# Designing a nanobody against an Agrilactobacillus DUF960 protein

How do you grip a surface that is oily in one place and charged right beside it? This site on a DUF960 family protein from Agrilactobacillus combines a helix and a neighboring strand, with leucines and aromatic rings close to glutamates. A binder has to cover the first kind without stranding the second away from water. Every structure and outcome here is a model's prediction, plausible but unverified by experiment.

Target sequence: MSEPENIVSHAVAYATPHFFIQLLWTYIESLQLENVRPADIQYFSICQKHDLCTIQLDQQTPKVHFKWQIKLINDQLQLPENLVLVNQDQRHILCLPHEVAEYQDFN

Starting nanobody: EVQLVESGGGLVQPGGSLRLSCVGSGRFTNNHFLGWYRQAPGQEPEFLARILTLDATYYADSVKGRFTISRDLAKSTVYLQMDYLKPEDTAVYYCNAYNMSTKKEAWGQGTQVTVSS

Numbering runs sequentially along each chain, with no antibody scheme. Each mutant is built on and compared with the reference, the best design so far.

## Mutant 1: R50->F/M100->N

The binder's R50, in CDR2, lies against target L33 and forms a salt bridge with E34. Its M100, in CDR3, rests on target T26. Is the predicted binding stronger, weaker or unchanged?

Result: Much weaker. The model finds no reliable pose. Losing a charge pair or a nonpolar contact could each be responsible.

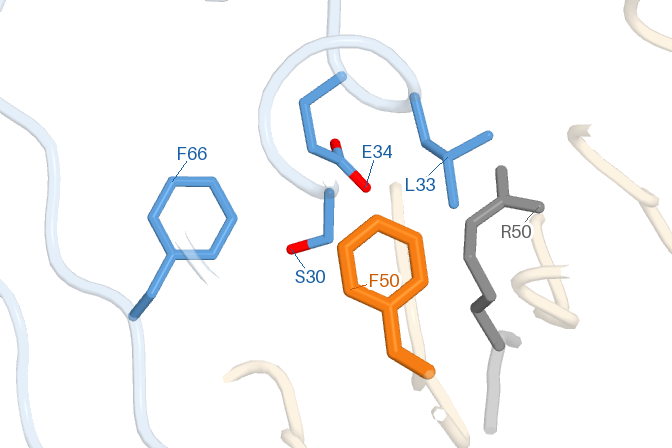
R50->F near target L33, E34 and F66, with the old side chain gray, the new one orange and target residues blue. Dashes in these pictures mark polar contacts in a single prediction; the description keeps to bonds found in a majority of the models.

## Mutant 2: Y58->R

The binder's Y58, in CDR2, hydrogen-bonds to target E34 and packs against E34, F66 and W68. True or false: arginine here is predicted to favor binding.

Result: True, and this becomes the reference. R58 forms a salt bridge with E34 and still touches F66. Arginine probably suits this spot because its tip complements the acid while its long stem can lie against a ring.

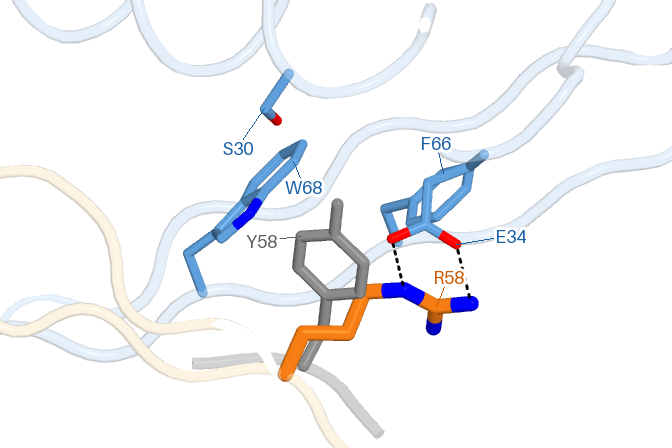
Y58->R beside target E34, F66 and W68.

## Mutant 3: F33->Q/T57->N/R58->K/M100->S

The binder's F33, in CDR1, covers target T26, E29, S30 and L33, while T57 grazes K67. Binder R58 engages E34 and F66, and M100 meets T26 and E29. Should we expect a gain of binding?

Result: No, a large loss, with no dependable pose. Making both F33 and M100 polar may strip nonpolar cover from the helix, though no single edit can be blamed.

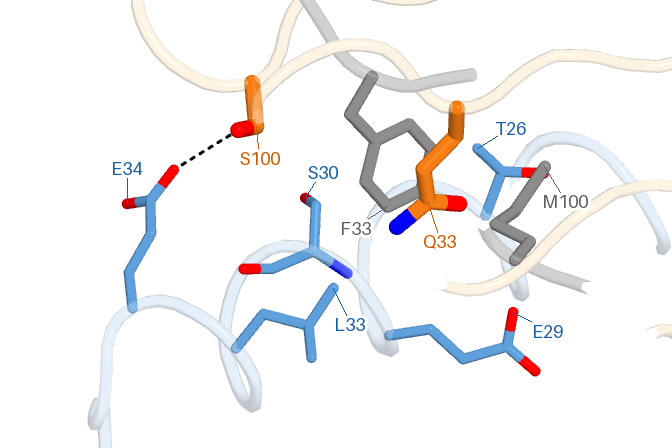
F33->Q and M100->S near target T26, E29, S30 and L33.

## Mutant 4: M100->L

The binder's M100 leans on target T26 and E29. Does leucine make a stronger, weaker or equivalent binder in the model?

Result: Stronger, so L100 is carried forward. It touches the same residues, while binder F33 and R58 actually shed some packing. The contacts do not explain the gain, but a less flexible side chain may cost less to hold in place.

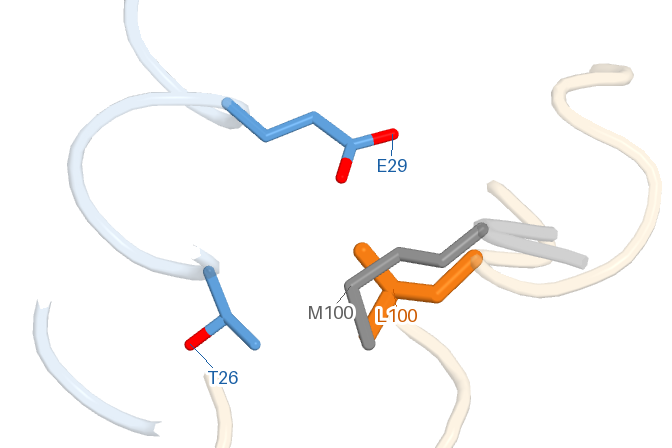
M100->L against target T26 and E29.

## Mutant 5: R50->Y/L52->F/R58->K/L100->R

The binder's R50 and R58 both pair with target E34, with R50 also touching L33 and R58 touching F66 and W68. Binder L52 sits on Y27, and L100 on T26 and E29. True or false: these edits should favor binding.

Result: False; they are predicted to disfavor it strongly. No convincing pose emerges. Disturbing both partners of E34 while enlarging two leucines leaves several possible causes.

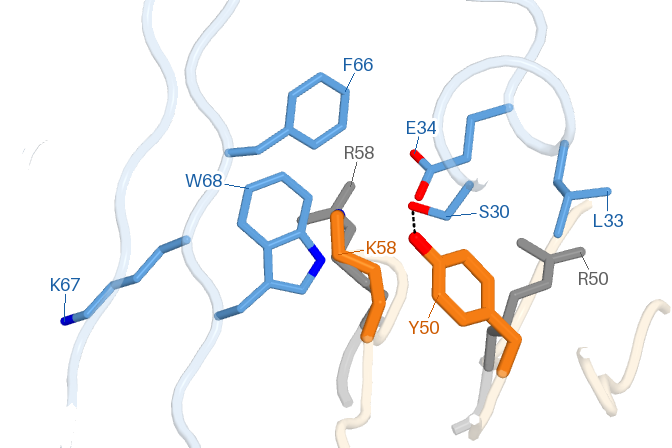
R58->K and R50->Y near target L33, E34, F66 and W68.

## Mutant 6: K103->Y

The binder's K103, in CDR3, packs against target E29 and forms a salt bridge with it. Is tyrosine a predicted gain of binding?

Result: No, it loses binding. The nanobody docks differently, with Y103 against target F66. The salt bridge may have been helping to hold this design in position.

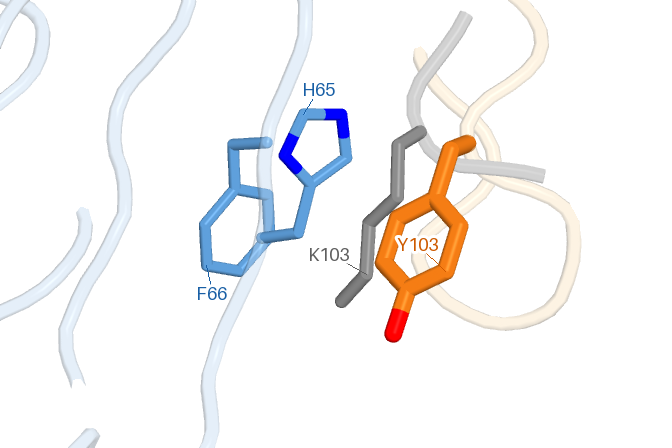
K103->Y near target H65 and F66, with the old binder laid onto the new pose.

## Mutant 7: K103->Y/E105->Q

The edit at binder K103, the partner of target E29, returns alongside one at E105, which only brushes target L33. Is modelled binding stronger, weaker or unchanged?

Result: Weaker. Y103 now lies against E29 and Q105 against L33. Binder R58 gains packing on target E34, while framework F47 loses it. The new packing apparently does not repay the missing salt bridge here.

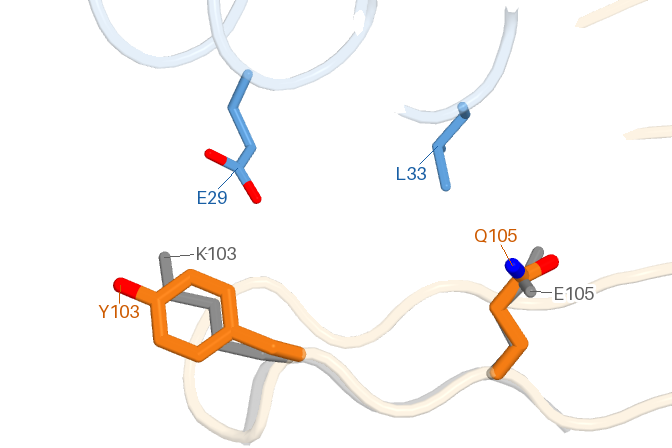
K103->Y and E105->Q beside target E29 and L33.

## Mutant 8: F28->L

The binder's F28, in CDR1, makes no consistent contact with the target. True or false: leucine is expected to favor binding.

Result: False; predicted binding is essentially unaffected, and F28 stays. Leucine does not reach the target either, which probably explains the indifference.

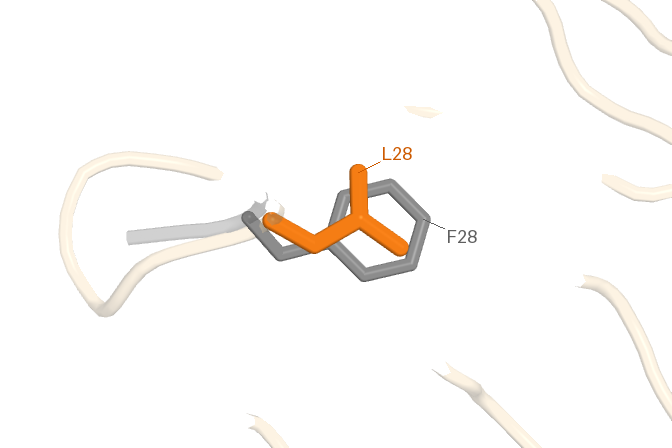
F28->L, with no target residue close enough to draw.

## Mutant 9: L52->P/R58->Y/Y98->H/L100->V

The binder's L52 touches target Y27, and R58 engages E34, F66 and W68. In CDR3, Y98 hydrogen-bonds to target E29 and Q32 and packs on E29 and L33, while L100 meets T26 and E29. Does the model see a gain of binding?

Result: No, a heavy loss, with no trustworthy pose. Reverting position 58 undoes an earlier gain, proline may distort CDR2, and the shorter CDR3 side chains may fall short of the helix. These effects cannot be separated.

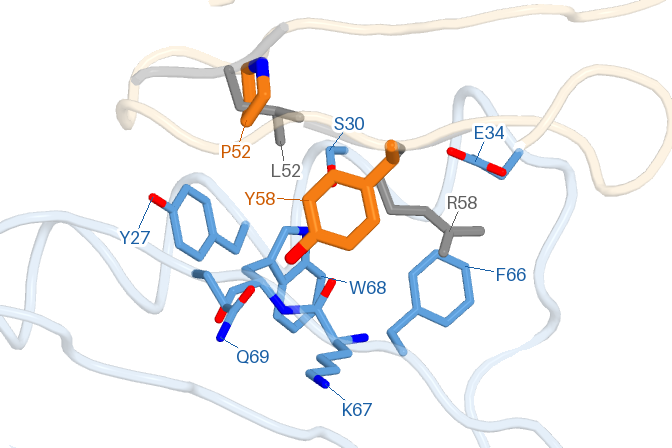
R58->Y and L52->P near target Y27, E34, F66 and W68, with the mutant laid onto the earlier design's pose.

## Mutant 10: K104->R

The binder's K104, in CDR3, has no regular partner on the target. Does arginine predict a stronger binder, a weaker one or no change?

Result: No real change, so the reference stands. R104 keeps the positive charge and likewise finds no lasting contact.

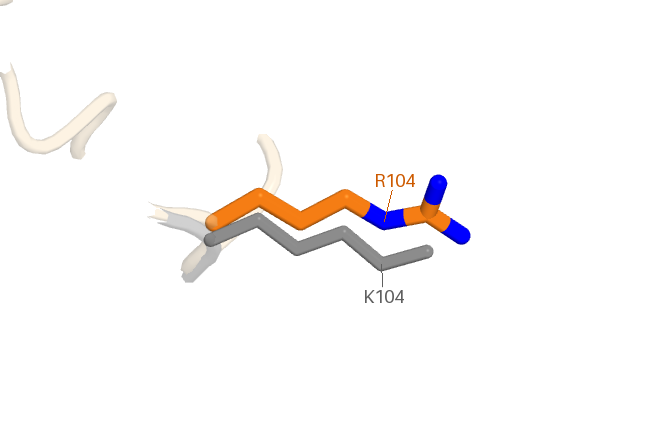
K104->R, with no target residue within drawing range.

## Mutant 11: H32->Y

The binder's H32 neighbors F33 in CDR1 but has no stable target contact. True or false: tyrosine would favor binding in the model.

Result: False; it comes out about the same and is not kept. Y32 also stays off the target, and binder L100 loses touch with target E29 at no evident cost.

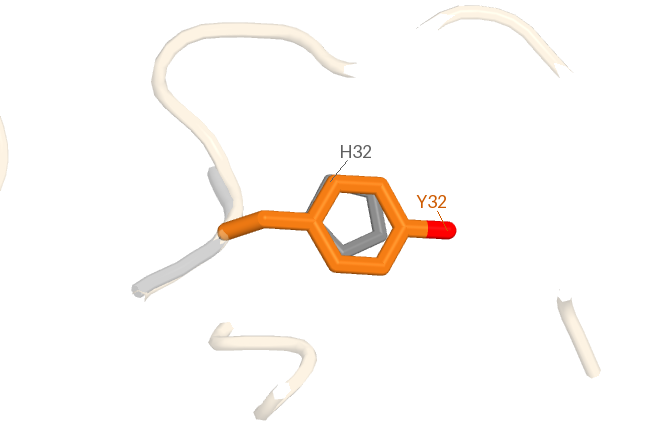
H32->Y, with no target residue near enough to show.

## Mutant 12: T57->L/N99->D/K103->Y/E105->Q

The binder's T57 skims target K67, and N99 has no consistent contact. Binder K103 pairs with target E29, and E105 brushes L33. Should this count as a predicted gain of binding?

Result: Yes, and all four edits enter the reference. Y103 packs against E29 and Q105 against L33. Binder F33 regains target L33 and T53 adds a hydrogen bond to target T26, while F47 leaves E34.

Mutant 7 has the same edits at 103 and 105 on the same reference, so the difference comes from T57->L, N99->D or both. Neither new residue holds on to the target, suggesting an indirect effect, perhaps on loop shape.

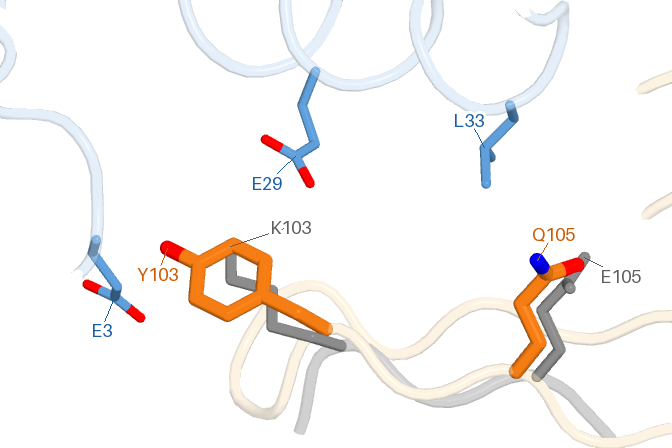
K103->Y and E105->Q with target E3, E29 and L33.

## Mutant 13: L100->S

The binder's L100 packs against target T26 and E29. With serine, is the expected binding stronger, weaker or unchanged?

Result: Far weaker. S100 scarcely reaches E29, binder L52 loses target W68, and binder T53 loses its hydrogen bond to T26. Since methionine and leucine both cover T26, a sizable nonpolar group here seems to help seat the wider interface.

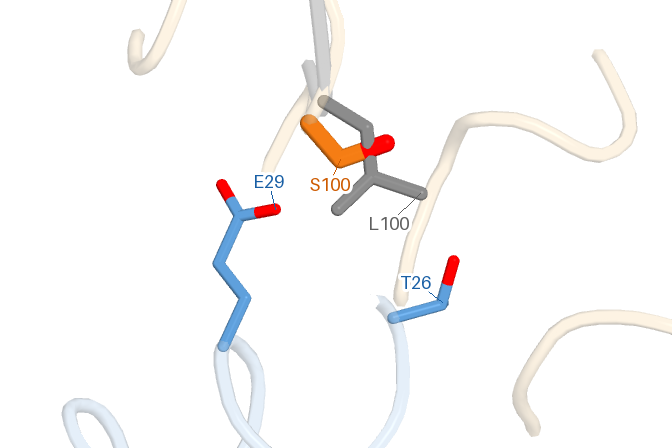
L100->S near target T26 and E29.

## Mutant 14: H32->Y/K104->R

Neither H32 nor K104 of the binder has a steady target contact, and each edit alone was neutral on an earlier reference. True or false: together they are predicted to favor binding.

Result: True, and both are carried forward. Neither gains a target contact, and binder L100 lets go of target E29, so the contacts offer no explanation. The pairing or the changed background could matter.

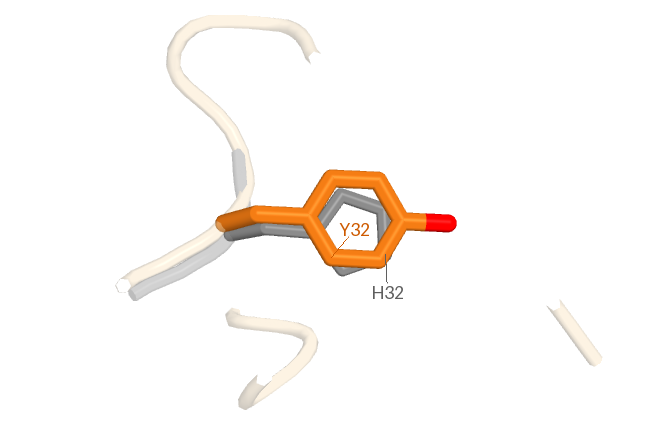
H32->Y, with no target residue close enough to appear.

## Mutant 15: R50->D/L52->E/A56->F/R58->I

These binder positions all lie in CDR2. R50 touches target L33, L52 and A56 share Y27 and W68, and L52 also meets S30. R58 engages target E34, F66 and W68. Is this a gain of binding in the model?

Result: No, it loses badly, and no pose is credible. Adding acids and removing arginines near E34 probably creates repulsion, and phenylalanine may not fit where alanine did.

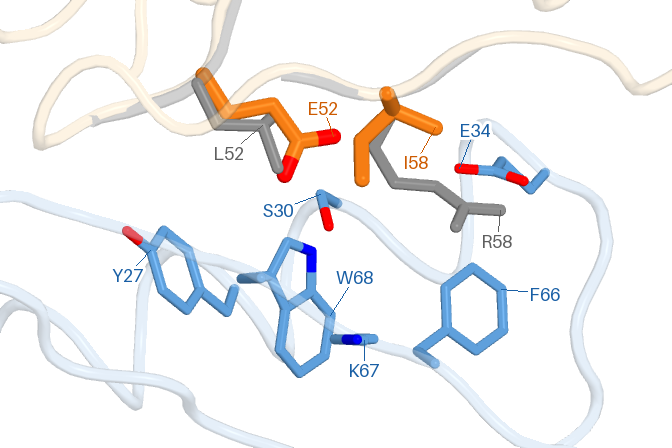
L52->E and R58->I near target Y27, E34, F66 and W68, with the mutant laid onto the earlier design's pose.

## Mutant 16: F33->V/L52->R

The binder's F33 covers target T26, S30 and L33, and its L52 nestles against Y27, S30 and W68. Is the prediction stronger, weaker or no change?

Result: Much weaker, with no reliable placement. Valine may leave a gap over the helix, and arginine may bury a charge among the rings. Either could be enough.

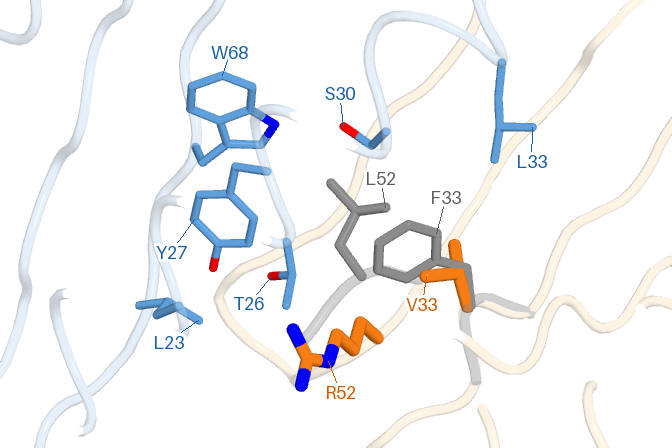
L52->R and F33->V near target T26, Y27, L33 and W68, with the mutant laid onto the earlier design's pose.

## Mutant 17: T53->L/L54->F

In CDR2, the binder's T53 touches target L23, hydrogen-bonds to T26 and makes a backbone hydrogen bond with Y27. Binder L54 packs against target L23 and I70. True or false: these edits are expected to favor binding.

Result: False; they disfavor it. F54 additionally reaches target F19 and L72, and binder F47 and R50 regain E34. L53 keeps the backbone bond but merely packs on T26, having no hydroxyl. That lost hydrogen bond, or the bulk of F54, may outweigh the additions.

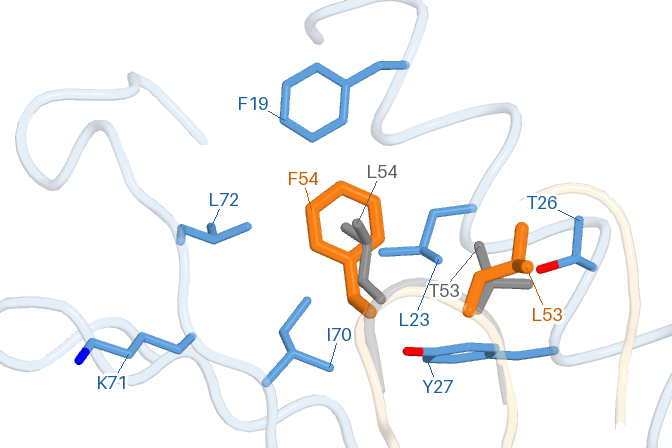
L54->F and T53->L among target F19, L23, T26, I70 and L72.

## Mutant 18: L54->W

The binder's L54 rests on target L23 and I70. Should tryptophan be considered a predicted gain of binding?

Result: No, it brings a large loss. W54 also reaches target F19 and L72, but binder T53 comes off L23. As with phenylalanine, a big ring may touch more of the target while nudging the loop out of its best fit.

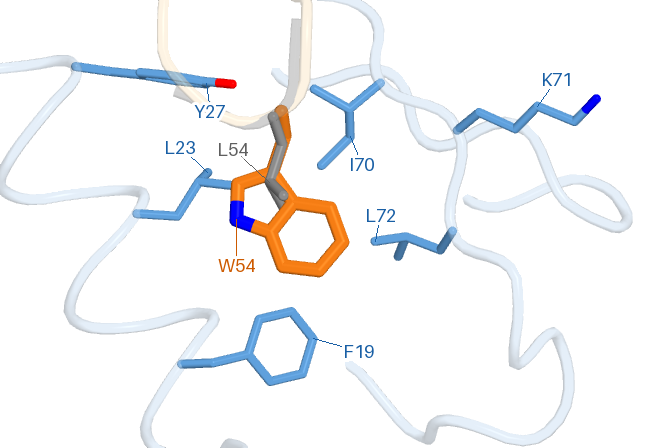
L54->W among target F19, L23, I70 and L72.

## The best design

Mutant 14 is the overall best, with a confidently modelled interface and far better predicted binding than the start. It carries H32->Y/T57->L/Y58->R/N99->D/M100->L/K103->Y/K104->R/E105->Q.

Final sequence: EVQLVESGGGLVQPGGSLRLSCVGSGRFTNNYFLGWYRQAPGQEPEFLARILTLDALRYADSVKGRFTISRDLAKSTVYLQMDYLKPEDTAVYYCNAYDLSTYRQAWGQGTQVTVSS

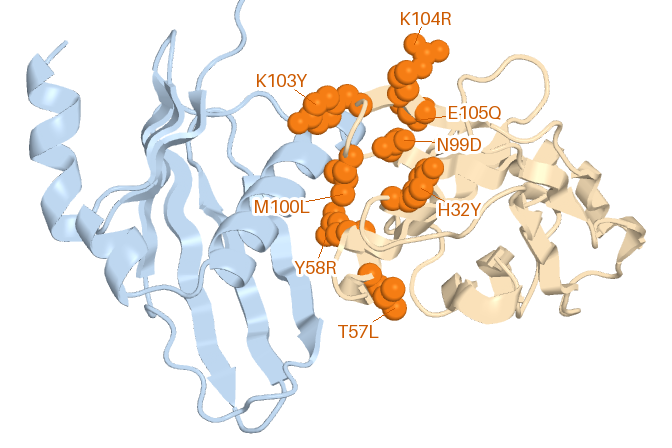
The final complex, with the target pale blue, the binder pale orange and the side chains that differ from the start as orange spheres.

## What this target wants

The predictions favor nonpolar cover for the target's helix and adjoining strand. Binder position 100 prefers leucine over methionine against target T26, and serine costs a great deal. Position 54 prefers leucine over tryptophan against target L23 and I70. Binder F33 covers the helix, while L52 and A56 meet target Y27 and W68. Every mutant altering these three fares poorly, though none isolates them.

Among polar contacts, the model favors arginine at binder position 58, pairing with target E34 while lying on F66 and W68. The best design also keeps T53 hydrogen-bonded to target T26 and Y27, Y98 hydrogen-bonded to E29 and Q32, and R50 against L33. Tyrosine at 103, facing target E29, is favored only in a combination that includes the edits at 57 and 99, so residues outside the contact surface deserve attention too.

The predictions argue against small polar residues at 100 and large rings at 54 and, less directly, against charges at 52 or acids near target E34. Touching more of this target does not by itself improve predicted binding.